# Mutating a minibinder against a MOSC domain-containing protein

The target is a MOSC domain-containing protein.

Target sequence: MRVEHIYRYPIKGLTAEALEEVTLKPGECLPHDRRFALAQGDAPFDPAAPSWMQKRHFGCLMANARLALLHTAFDPRSGQLLIRPPEGEPLVGDTRSEAGRAEIAAFLTHFLGEEARGVPRFVEAPGHNFTDVAAKCVSIIGLASLHALEEAAGMRLDPLRFRANVYVSGSHPWAEFDLVGQEIQLGGARLRVFKRIVRCPATEVNPETAERDAKPPKVLREAFGHADLGVYAEVIEGGRLAVGDALEPLQGDMLH

Starting binder: DKSKLKEAYLELKFAYKELREEFSEFLYGKGGGNNPEARKKLIEAFEKFVELYREFRRLLEKLR

Predicted structure:
Amino acid sequence: MRVEHIYRYPIKGLTAEALEEVTLKPGECLPHDRRFALAQGDAPFDPAAPSWMQKRHFGCLMANARLALLHTAFDPRSGQLLIRPPEGEPLVGDTRSEAGRAEIAAFLTHFLGEEARGVPRFVEAPGHNFTDVAAKCVSIIGLASLHALEEAAGMRLDPLRFRANVYVSGSHPWAEFDLVGQEIQLGGARLRVFKRIVRCPATEVNPETAERDAKPPKVLREAFGHADLGVYAEVIEGGRLAVGDALEPLQGDMLH
Amino acid sequence: DKSKLKEAYLELKFAYKELREEFSEFLYGKGGGNNPEARKKLIEAFEKFVELYREFRRLLEKLR
């Protein structure tokens, strides 16, 4: 299998950032992946003592489809965040200052409208990723598996509906499921694939229009008997990963 | 047409490079994040990048 795309998502529920290359570190997500989130005002998240929480506590595509209409660009060197709404002027926000984070929160809260609960906060915490699972991991989707889902759905499905870190080509549908419980070489890094990814209603959201124009979890269940697409992998040994690199199983029972 | 997709990708890469340069100028140039001219240029580069990104995505989906 070959790496076709690498993405990270600096803010939970917001714009994918395409990467040509990245350095993976043991036991970590991609650098800056889900680094920030908008915590709803009733969320018990404490940046001084971070713990993993379910997505309902944050702005997310499952609950807040309109977030897909925002375009964001984050510069980790300067800490500056740009947010382009569908109408009106872009925000230039400083993620490094309390005042800058308050401005970003106010902008997103106004955009959410009635979906905002209490006074939402734009949050980050050292070493914390606002991921859908508690484990620090990399998500991988085989494009052949996505194509099989598109055939069953009778429509094209933008890969970014599924918000994976790595998309690979060059195998049969569902080949990545056979990797669960095994180690893989992914470019210069070694990973352990540890579970399938169960898909949720966030995948119904069209990343271009924000409309819930598809039912991927339902189609998966009806056509294949599960609601899974892609796999999670933990980084065991770090290294450089780039577009065009190989994904190869390390010796295991799936290679019979 | 694959050549149109390749052209759109190259334009997008260039626009991203320009956007990154404007981030640096905004923060580390004259005024240190408080220069209205640098802020305006940063926003203009961002809008251009978003426009080209959407066109690239449109072409990619048509050719899939």
């Amino acid at each position: 299998m070959r790496v076709e795309h690498i993405y990270r998502y600096p803010i939970k529920g917001l714009t994918a950032e395409a990467l040509e290359e990245v350095t993976l570190k043991p036991g970590e997500c991609l650098p800056h992946d889900r680094r920030f989130a908008l915590a709803q005002g009733d969320a018990p998240f404490d940046p001084a003592a971070p713990s993993w929480m379910q997505k309902r506590h944050f702005g997310c595509l499952m609950a807040n489809a309109r977030l897909a209409l925002l375009h964001t660009a984050f510069d980790p060197r300067s800490g500056q965040l740009l947010i382009r709404p569908p109408e009106g002027e872009p925000l230039v926000g400083d993620t490094r200052s309390e005042a800058g984070r308050a401005e970003i929160a106010a902008f997103l809260t106004h955009f959410l409208g009635e979906e905002a609960r209490g006074v939402p906060r734009f949050v980050e915490a050292p070493g914390h990723n606002f991921t859908d699972v508690a484990a620090k991991c990399v998500s991988i989707i085989g494009l052949a598996s996505l194509h099989a889902l598109e055939e069953a759905a009778g429509m094209r499905l933008d890969p970014l509906r599924f918000r994976a870190n790595v998309y690979v080509s060059g195998s049969h549908p569902w080949a990545e499921f056979d990797l669960v419980g095994q180690e893989i070489q992914l470019g210069g890094a070694r990973l352990r694939v540890f579970k399938r990814i169960v898909r949720c209603p966030a995948t119904e959201v069209n990343p271009e229009t924000a409309e819930r124009d598809a039912k991927p979890p339902k189609v998966l269940r009806e056509a294949f008997g599960h609601a899974d697409l892609g796999v999670y992998a933990e980084v065991i040994e770090g290294g450089r990963l780039a577009v065009g690199d190989a994904l190869e199983p390390l010796q295991g029972d799936m290679l019979h | 047409d694959k050549s149109k997709l390749k052209e759109a990708y190259l334009e997008l890469k260039f626009a991203y490079k320009e956007l990154r340069e404007e981030f640096s100028e905004f923060l580390y140039g004259k005024g240190g994040g408080n220069n209205p001219e640098a802020r305006k240029k940063l926003i203009e580069a961002f809008e251009k990048f978003v426009e080209l990104y959407r066109e690239f995505r449109r072409l990619l989906e048509k050719l899939r």

All structures and outcomes here are a model's predictions, plausible but untested by experiment.

## L12H and F56Y

Q: Neither binder L12 nor F56 steadily touches the target. Is predicted binding better after L12H and F56Y, or not?

A: Far better, and both mutations are kept. Y56 only grazes target H5, H12 makes no steady contact, and binder K13 loses its salt bridge to target E20. These contacts do not explain the gain.

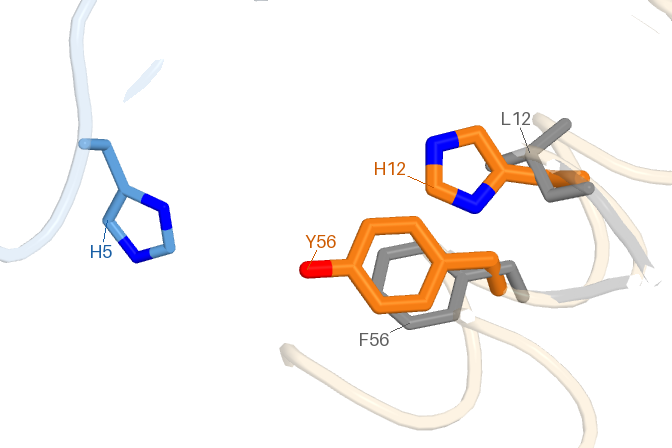
F56Y and L12H with target H5, showing old side chains in gray, new ones in orange and target residues in blue. Only one of the repeated predictions is pictured each time, with dashes for its possible hydrogen bonds; the text goes by what most predictions agree on, which may be fewer bonds.

## F23W and F46L

Q: Binder F23 rests on target A73, D75, Q80 and L82, while F46 covers T72, A73, L82, I83, R84 and P90. Could you check whether F23W with F46L makes a stronger predicted partner than the best design so far?

A: No, a far weaker one, with no reliable placement on the target. Tryptophan may be too bulky, or leucine too small for its patch.

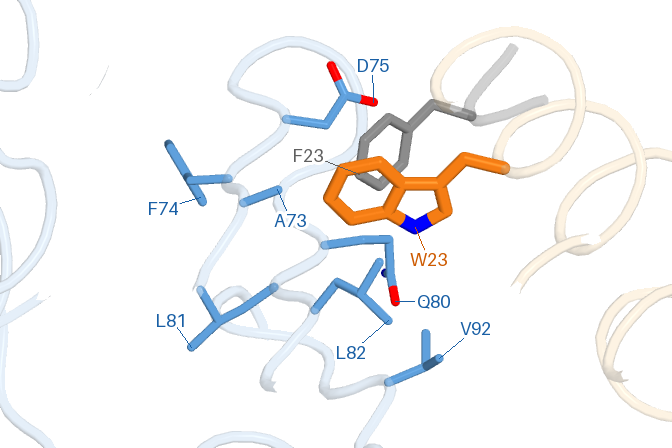
F23W with target A73, D75, Q80 and L82.

## F23N and R64F

Q: Binder F23 lies against target L82 and its neighbors; terminal R64 pairs with target E150 and contacts R156, L157 and P159. Good or bad for predicted binding: F23N with R64F?

A: Very bad. The model cannot settle on a complex. Polar asparagine probably suits L82 poorly, though R64F may contribute.

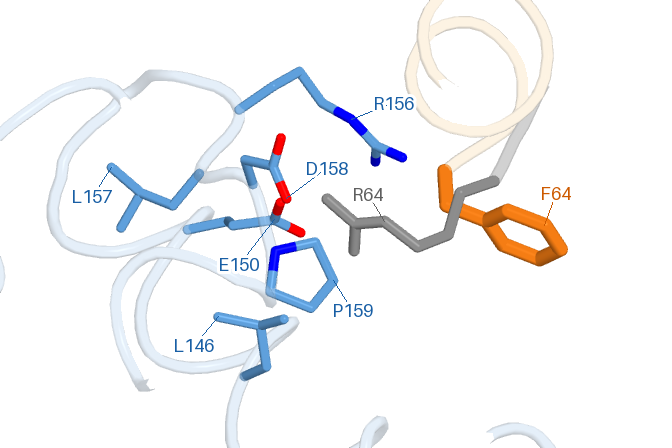
R64F with target E150, R156, L157 and P159.

## F23I and L60H

Q: Binder F23 contacts target A73, D75, Q80 and L82, and L60 leans on target H5. Is predicted binding better after F23I and L60H?

A: Better, yes, and both carry forward. I23 keeps D75, Q80 and L82, while H60 adds a hydrogen bond to H5. Binder Y9, K13 and Y16 gain hydrogen bonds to the target backbone. Histidine's polar ring may suit H5, but neither mutation is tested alone.

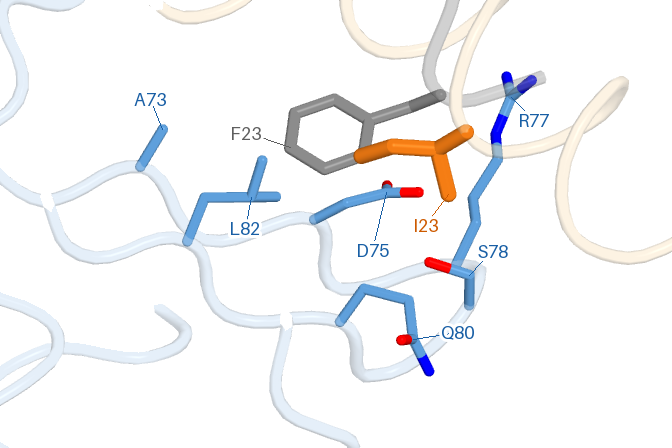
F23I with target A73, D75, Q80 and L82.

## F46H and R64K

Q: Binder F46 spans target A73, L82, I83, R84 and P90, and R64 pairs with target E150. Do F46H and R64K give the target a stronger predicted partner?

A: No, a much weaker one, whose position is uncertain. Lysine preserves the charge, so the likelier cause is polar histidine on a largely hydrophobic patch.

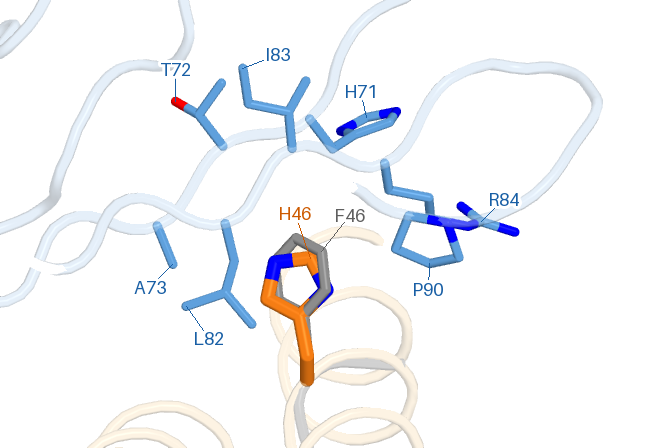
F46H with target A73, L82, R84 and P90.

## Y16M and V50M

Q: Binder Y16 hydrogen-bonds to the backbone of target F74, and V50 sits against target H71 and R84. Are Y16M and V50M good or bad for modelled binding?

A: Very bad. M50 keeps valine's contacts, but M16 merely brushes target E17 and F74, and binder K13 loses its bond to target A18. Losing the tyrosine hydroxyl plausibly loosens the first helix.

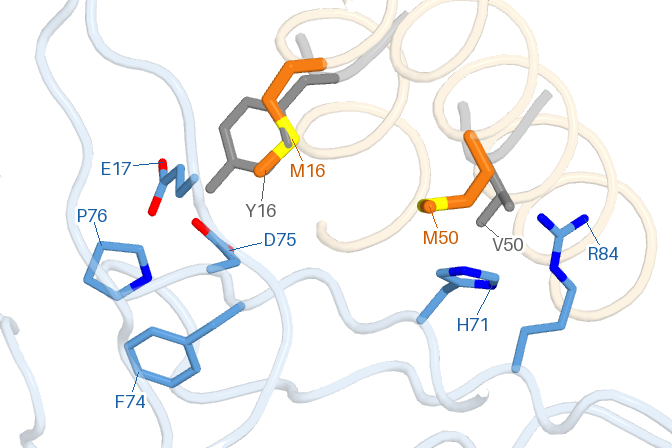
V50M and Y16M with target E17, H71, F74 and R84.

## R57L and E61A

Q: Binder R57 hydrogen-bonds to target Y7, forms a salt bridge with D158 and touches L160. Binder E61 lies near the like-charged D158 and makes a backbone hydrogen bond with target R156. Is binding expected to improve after R57L and E61A?

A: No, it is far worse. A61 keeps the backbone bond, but L57 retains only L160. Losing arginine's polar contacts probably outweighs any relief from charge repulsion.

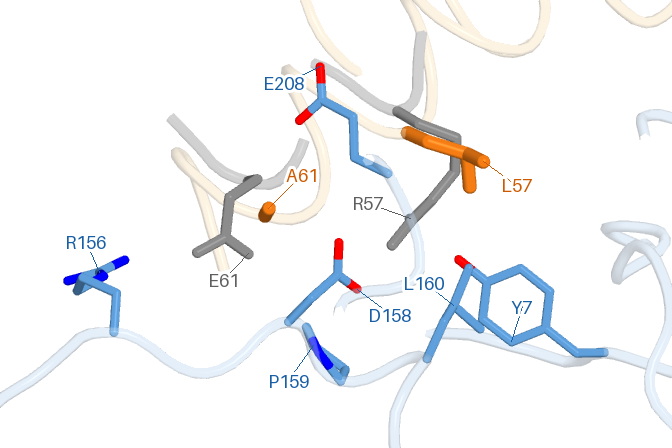
R57L and E61A with target Y7, R156, D158 and L160.

## E47R and R64M

Q: Binder E47 forms a salt bridge with target R84, as R64 does with target E150. Could you check whether E47R with R64M yields a stronger predicted partner?

A: No, a far weaker one, without a convincing bound structure. Neither salt bridge can survive, and R47 would probably repel R84.

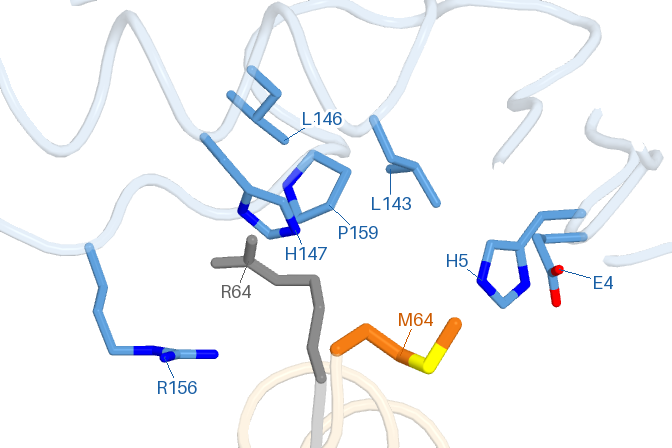
R64M with target H5, L143, R156 and P159.

## Y9L and L42E

Q: Binder Y9 touches target E20 and hydrogen-bonds to its backbone, while L42 meets target L82 and V92. Good or bad for predicted binding: Y9L with L42E?

A: Very bad; the candidate finds no dependable position. Leucine lacks the hydroxyl, and glutamate would put a charge against hydrophobic side chains. Either could be responsible.

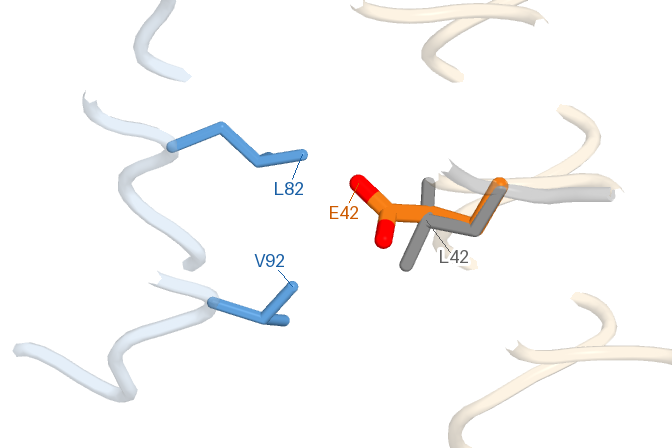
L42E with target L82 and V92.

## F46V and Y53W

Q: Binder F46 covers the patch around target L82. Binder Y53 rests on target T15 and A16, hydrogen-bonding to the A16 backbone. Is modelled binding better after F46V and Y53W?

A: No, it is much worse, and the arrangement becomes uncertain. Valine probably leaves the patch underfilled, while tryptophan may not fit where tyrosine does.

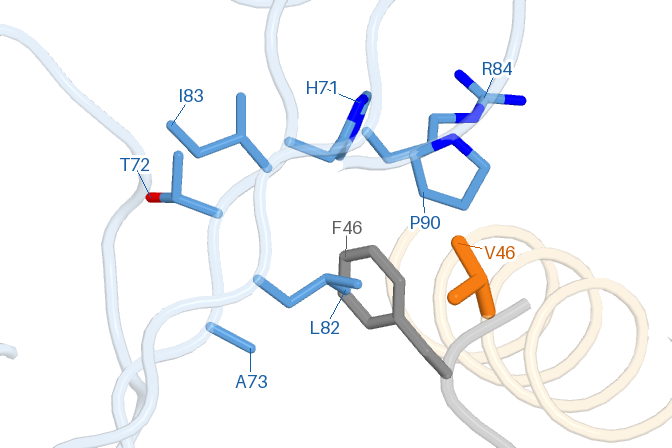
F46V with target A73, L82, R84 and P90.

## R39K and Y53L

Q: Binder R39 skims target P90 and V92, and Y53 contacts target T15 and A16. Do R39K and Y53L make a stronger predicted partner?

A: No, a far weaker one. K39 still skims V92, but L53 has no lasting contact, and binder Y9 and K13 lose their bonds to the target backbone. Tyrosine's reach and hydroxyl seem the likelier loss.

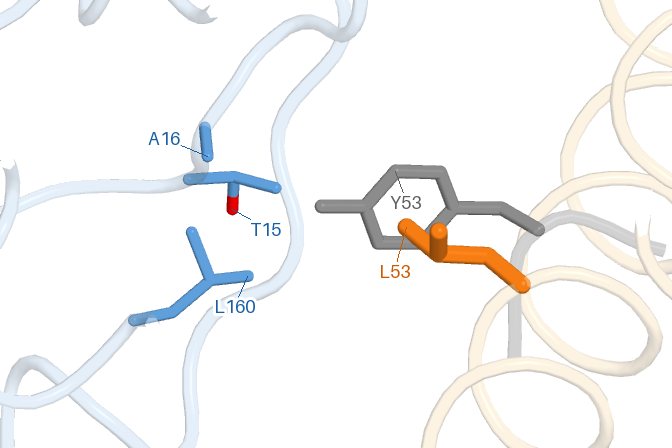
Y53L with target T15, A16 and L160.

## R57N and E61K

Q: Binder R57 engages target Y7, D158 and L160, while E61 sits against D158. Are R57N and E61K good or bad for computed binding?

A: Very bad. K61 gains salt bridges to target D158 and E208, but N57 hardly reaches Y7 or L160. A nearby positive charge apparently cannot replace the arginine at 57.

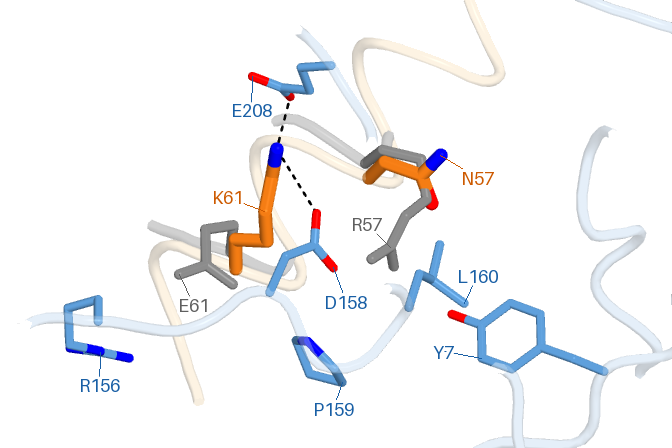
E61K and R57N with target Y7, D158, L160 and E208.

## E61A and R64Y

Q: Binder E61 lies near the like-charged target D158. Binder R64 pairs with target E150 and bonds to the L157 backbone, but lies near positive R156. Is predicted binding better after E61A and R64Y?

A: Better, yes, and both join the best design so far. A61 rests on D158, and Y64 settles against target H5, L143 and P159. Binder Y56 and H60 gain hydrogen bonds to target Y7. Reduced repulsion and new aromatic packing may together outweigh the lost salt bridge.

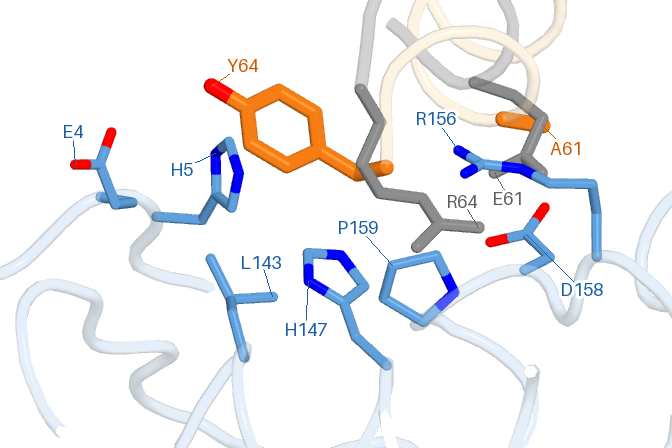
R64Y and E61A with target H5, L143, D158 and P159.

## Y16M and V50R

Q: Binder Y16 bonds to the backbone of target F74, and V50 touches target H71 and R84. Could you check whether Y16M with V50R gives a stronger predicted partner?

A: No, a much weaker one that the model cannot place reliably. The hydroxyl is gone again, and R50 may crowd or repel R84.

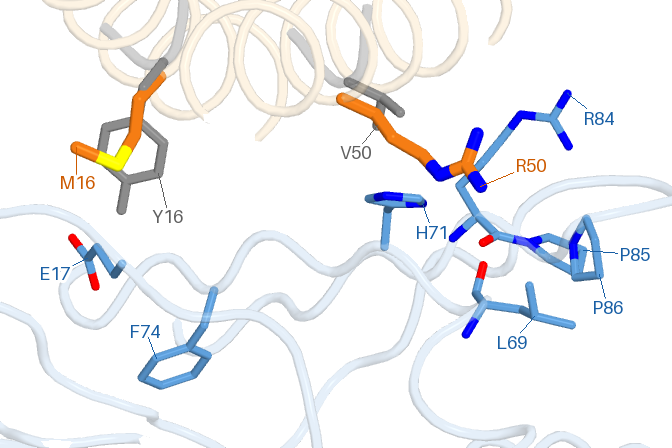
V50R and Y16M with target E17, H71, F74 and R84.

## E47Q and F49L

Q: Binder E47 pairs with target R84, and F49 lies on target A73. Good or bad for predicted binding: E47Q with F49L?

A: Bad. Q47 has no steady partner, and L49 only grazes A73. Neutralizing the charge and shrinking the hydrophobic side chain may each cost something.

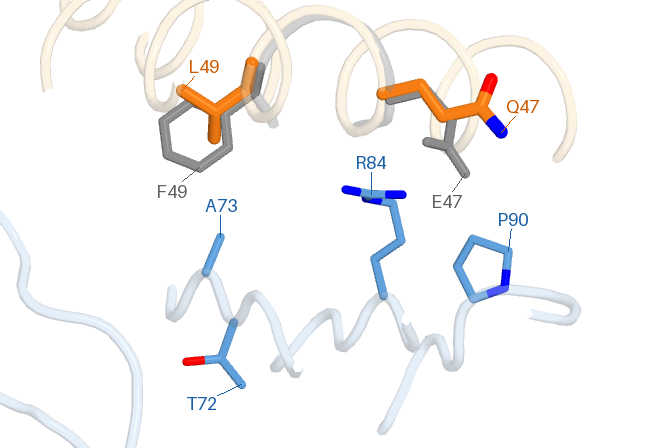
E47Q and F49L with target T72, A73, R84 and P90.

## R39L and A61R

Q: Binder R39 is at the fringe of the interface, and A61 touches target D158. Is modelled binding better after R39L and A61R?

A: Not better; about unchanged, so neither is kept. L39 brushes target V92, while R61 touches D158 and forms a salt bridge with target E208. That bridge may be too exposed to add much, or R39L may offset it.

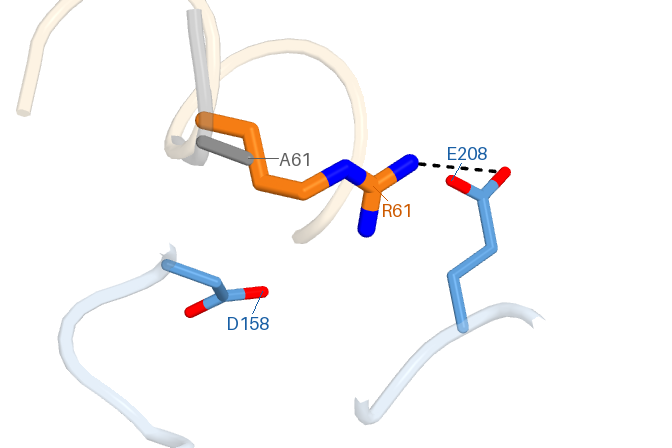
A61R with target D158 and E208.

## Y9E and I23V

Q: Binder Y9 rests on target A18 and bonds to the E20 backbone, while I23 contacts target D75, Q80 and L82. Do Y9E and I23V give the target a stronger predicted partner?

A: No, a far weaker one. E9 has no steady contact, and V23 reaches only Q80. Binder K13 regains its salt bridge to E20, but lost packing along the first helix probably matters more.

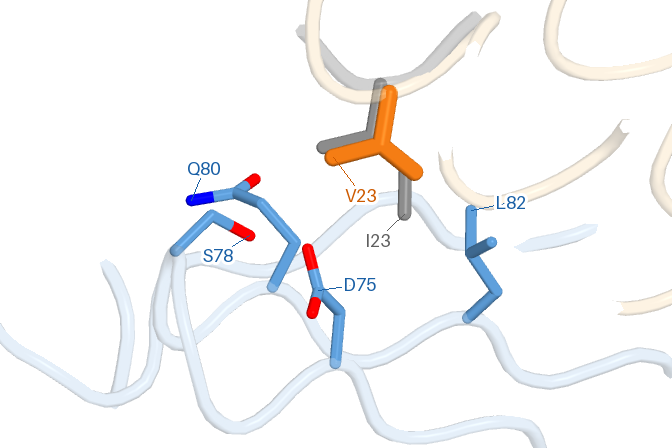
I23V with target D75, Q80 and L82.

## The best design

The best candidate carries L12H, F23I, F56Y, L60H, E61A and R64Y. It has a confidently modelled interface and is predicted to bind far better than the starting design.

Final sequence: DKSKLKEAYLEHKFAYKELREEISEFLYGKGGGNNPEARKKLIEAFEKFVELYREYRRLHAKLY

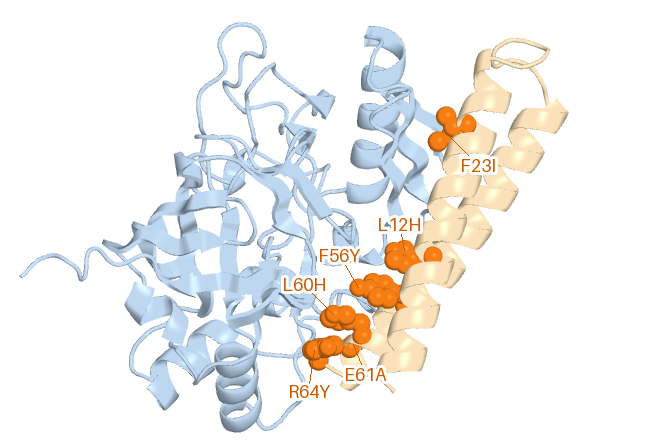
The final complex, with the target pale blue, the binder pale orange and the mutated side chains as orange spheres.

## What this target wants from a binder

Because mutations come in pairs, each position's role is an inference. The predictions favor hydrophobic cover for the target surface around A73, L82, P90 and V92, supplied by binder I23, L42, F46 and F49. Beside it, they favor acidic E47 and compact V50 against target R84.

They also favor binder tyrosines at 9, 16 and 53, which hydrogen-bond to the target backbone at E20, F74 and A16, and arginine at 57 to reach target Y7 and D158. Near target H5, Y7 and P159, they favor the polar rings of binder Y56, H60 and Y64. Binder position 61 appears tolerant, with alanine sufficient.

The changes to avoid, on these predictions, are polar or charged side chains on the hydrophobic patch, a smaller residue at binder 46, tryptophan or valine at 23, positive charges facing target R84, and replacement of binder Y9, Y16, Y53 or R57.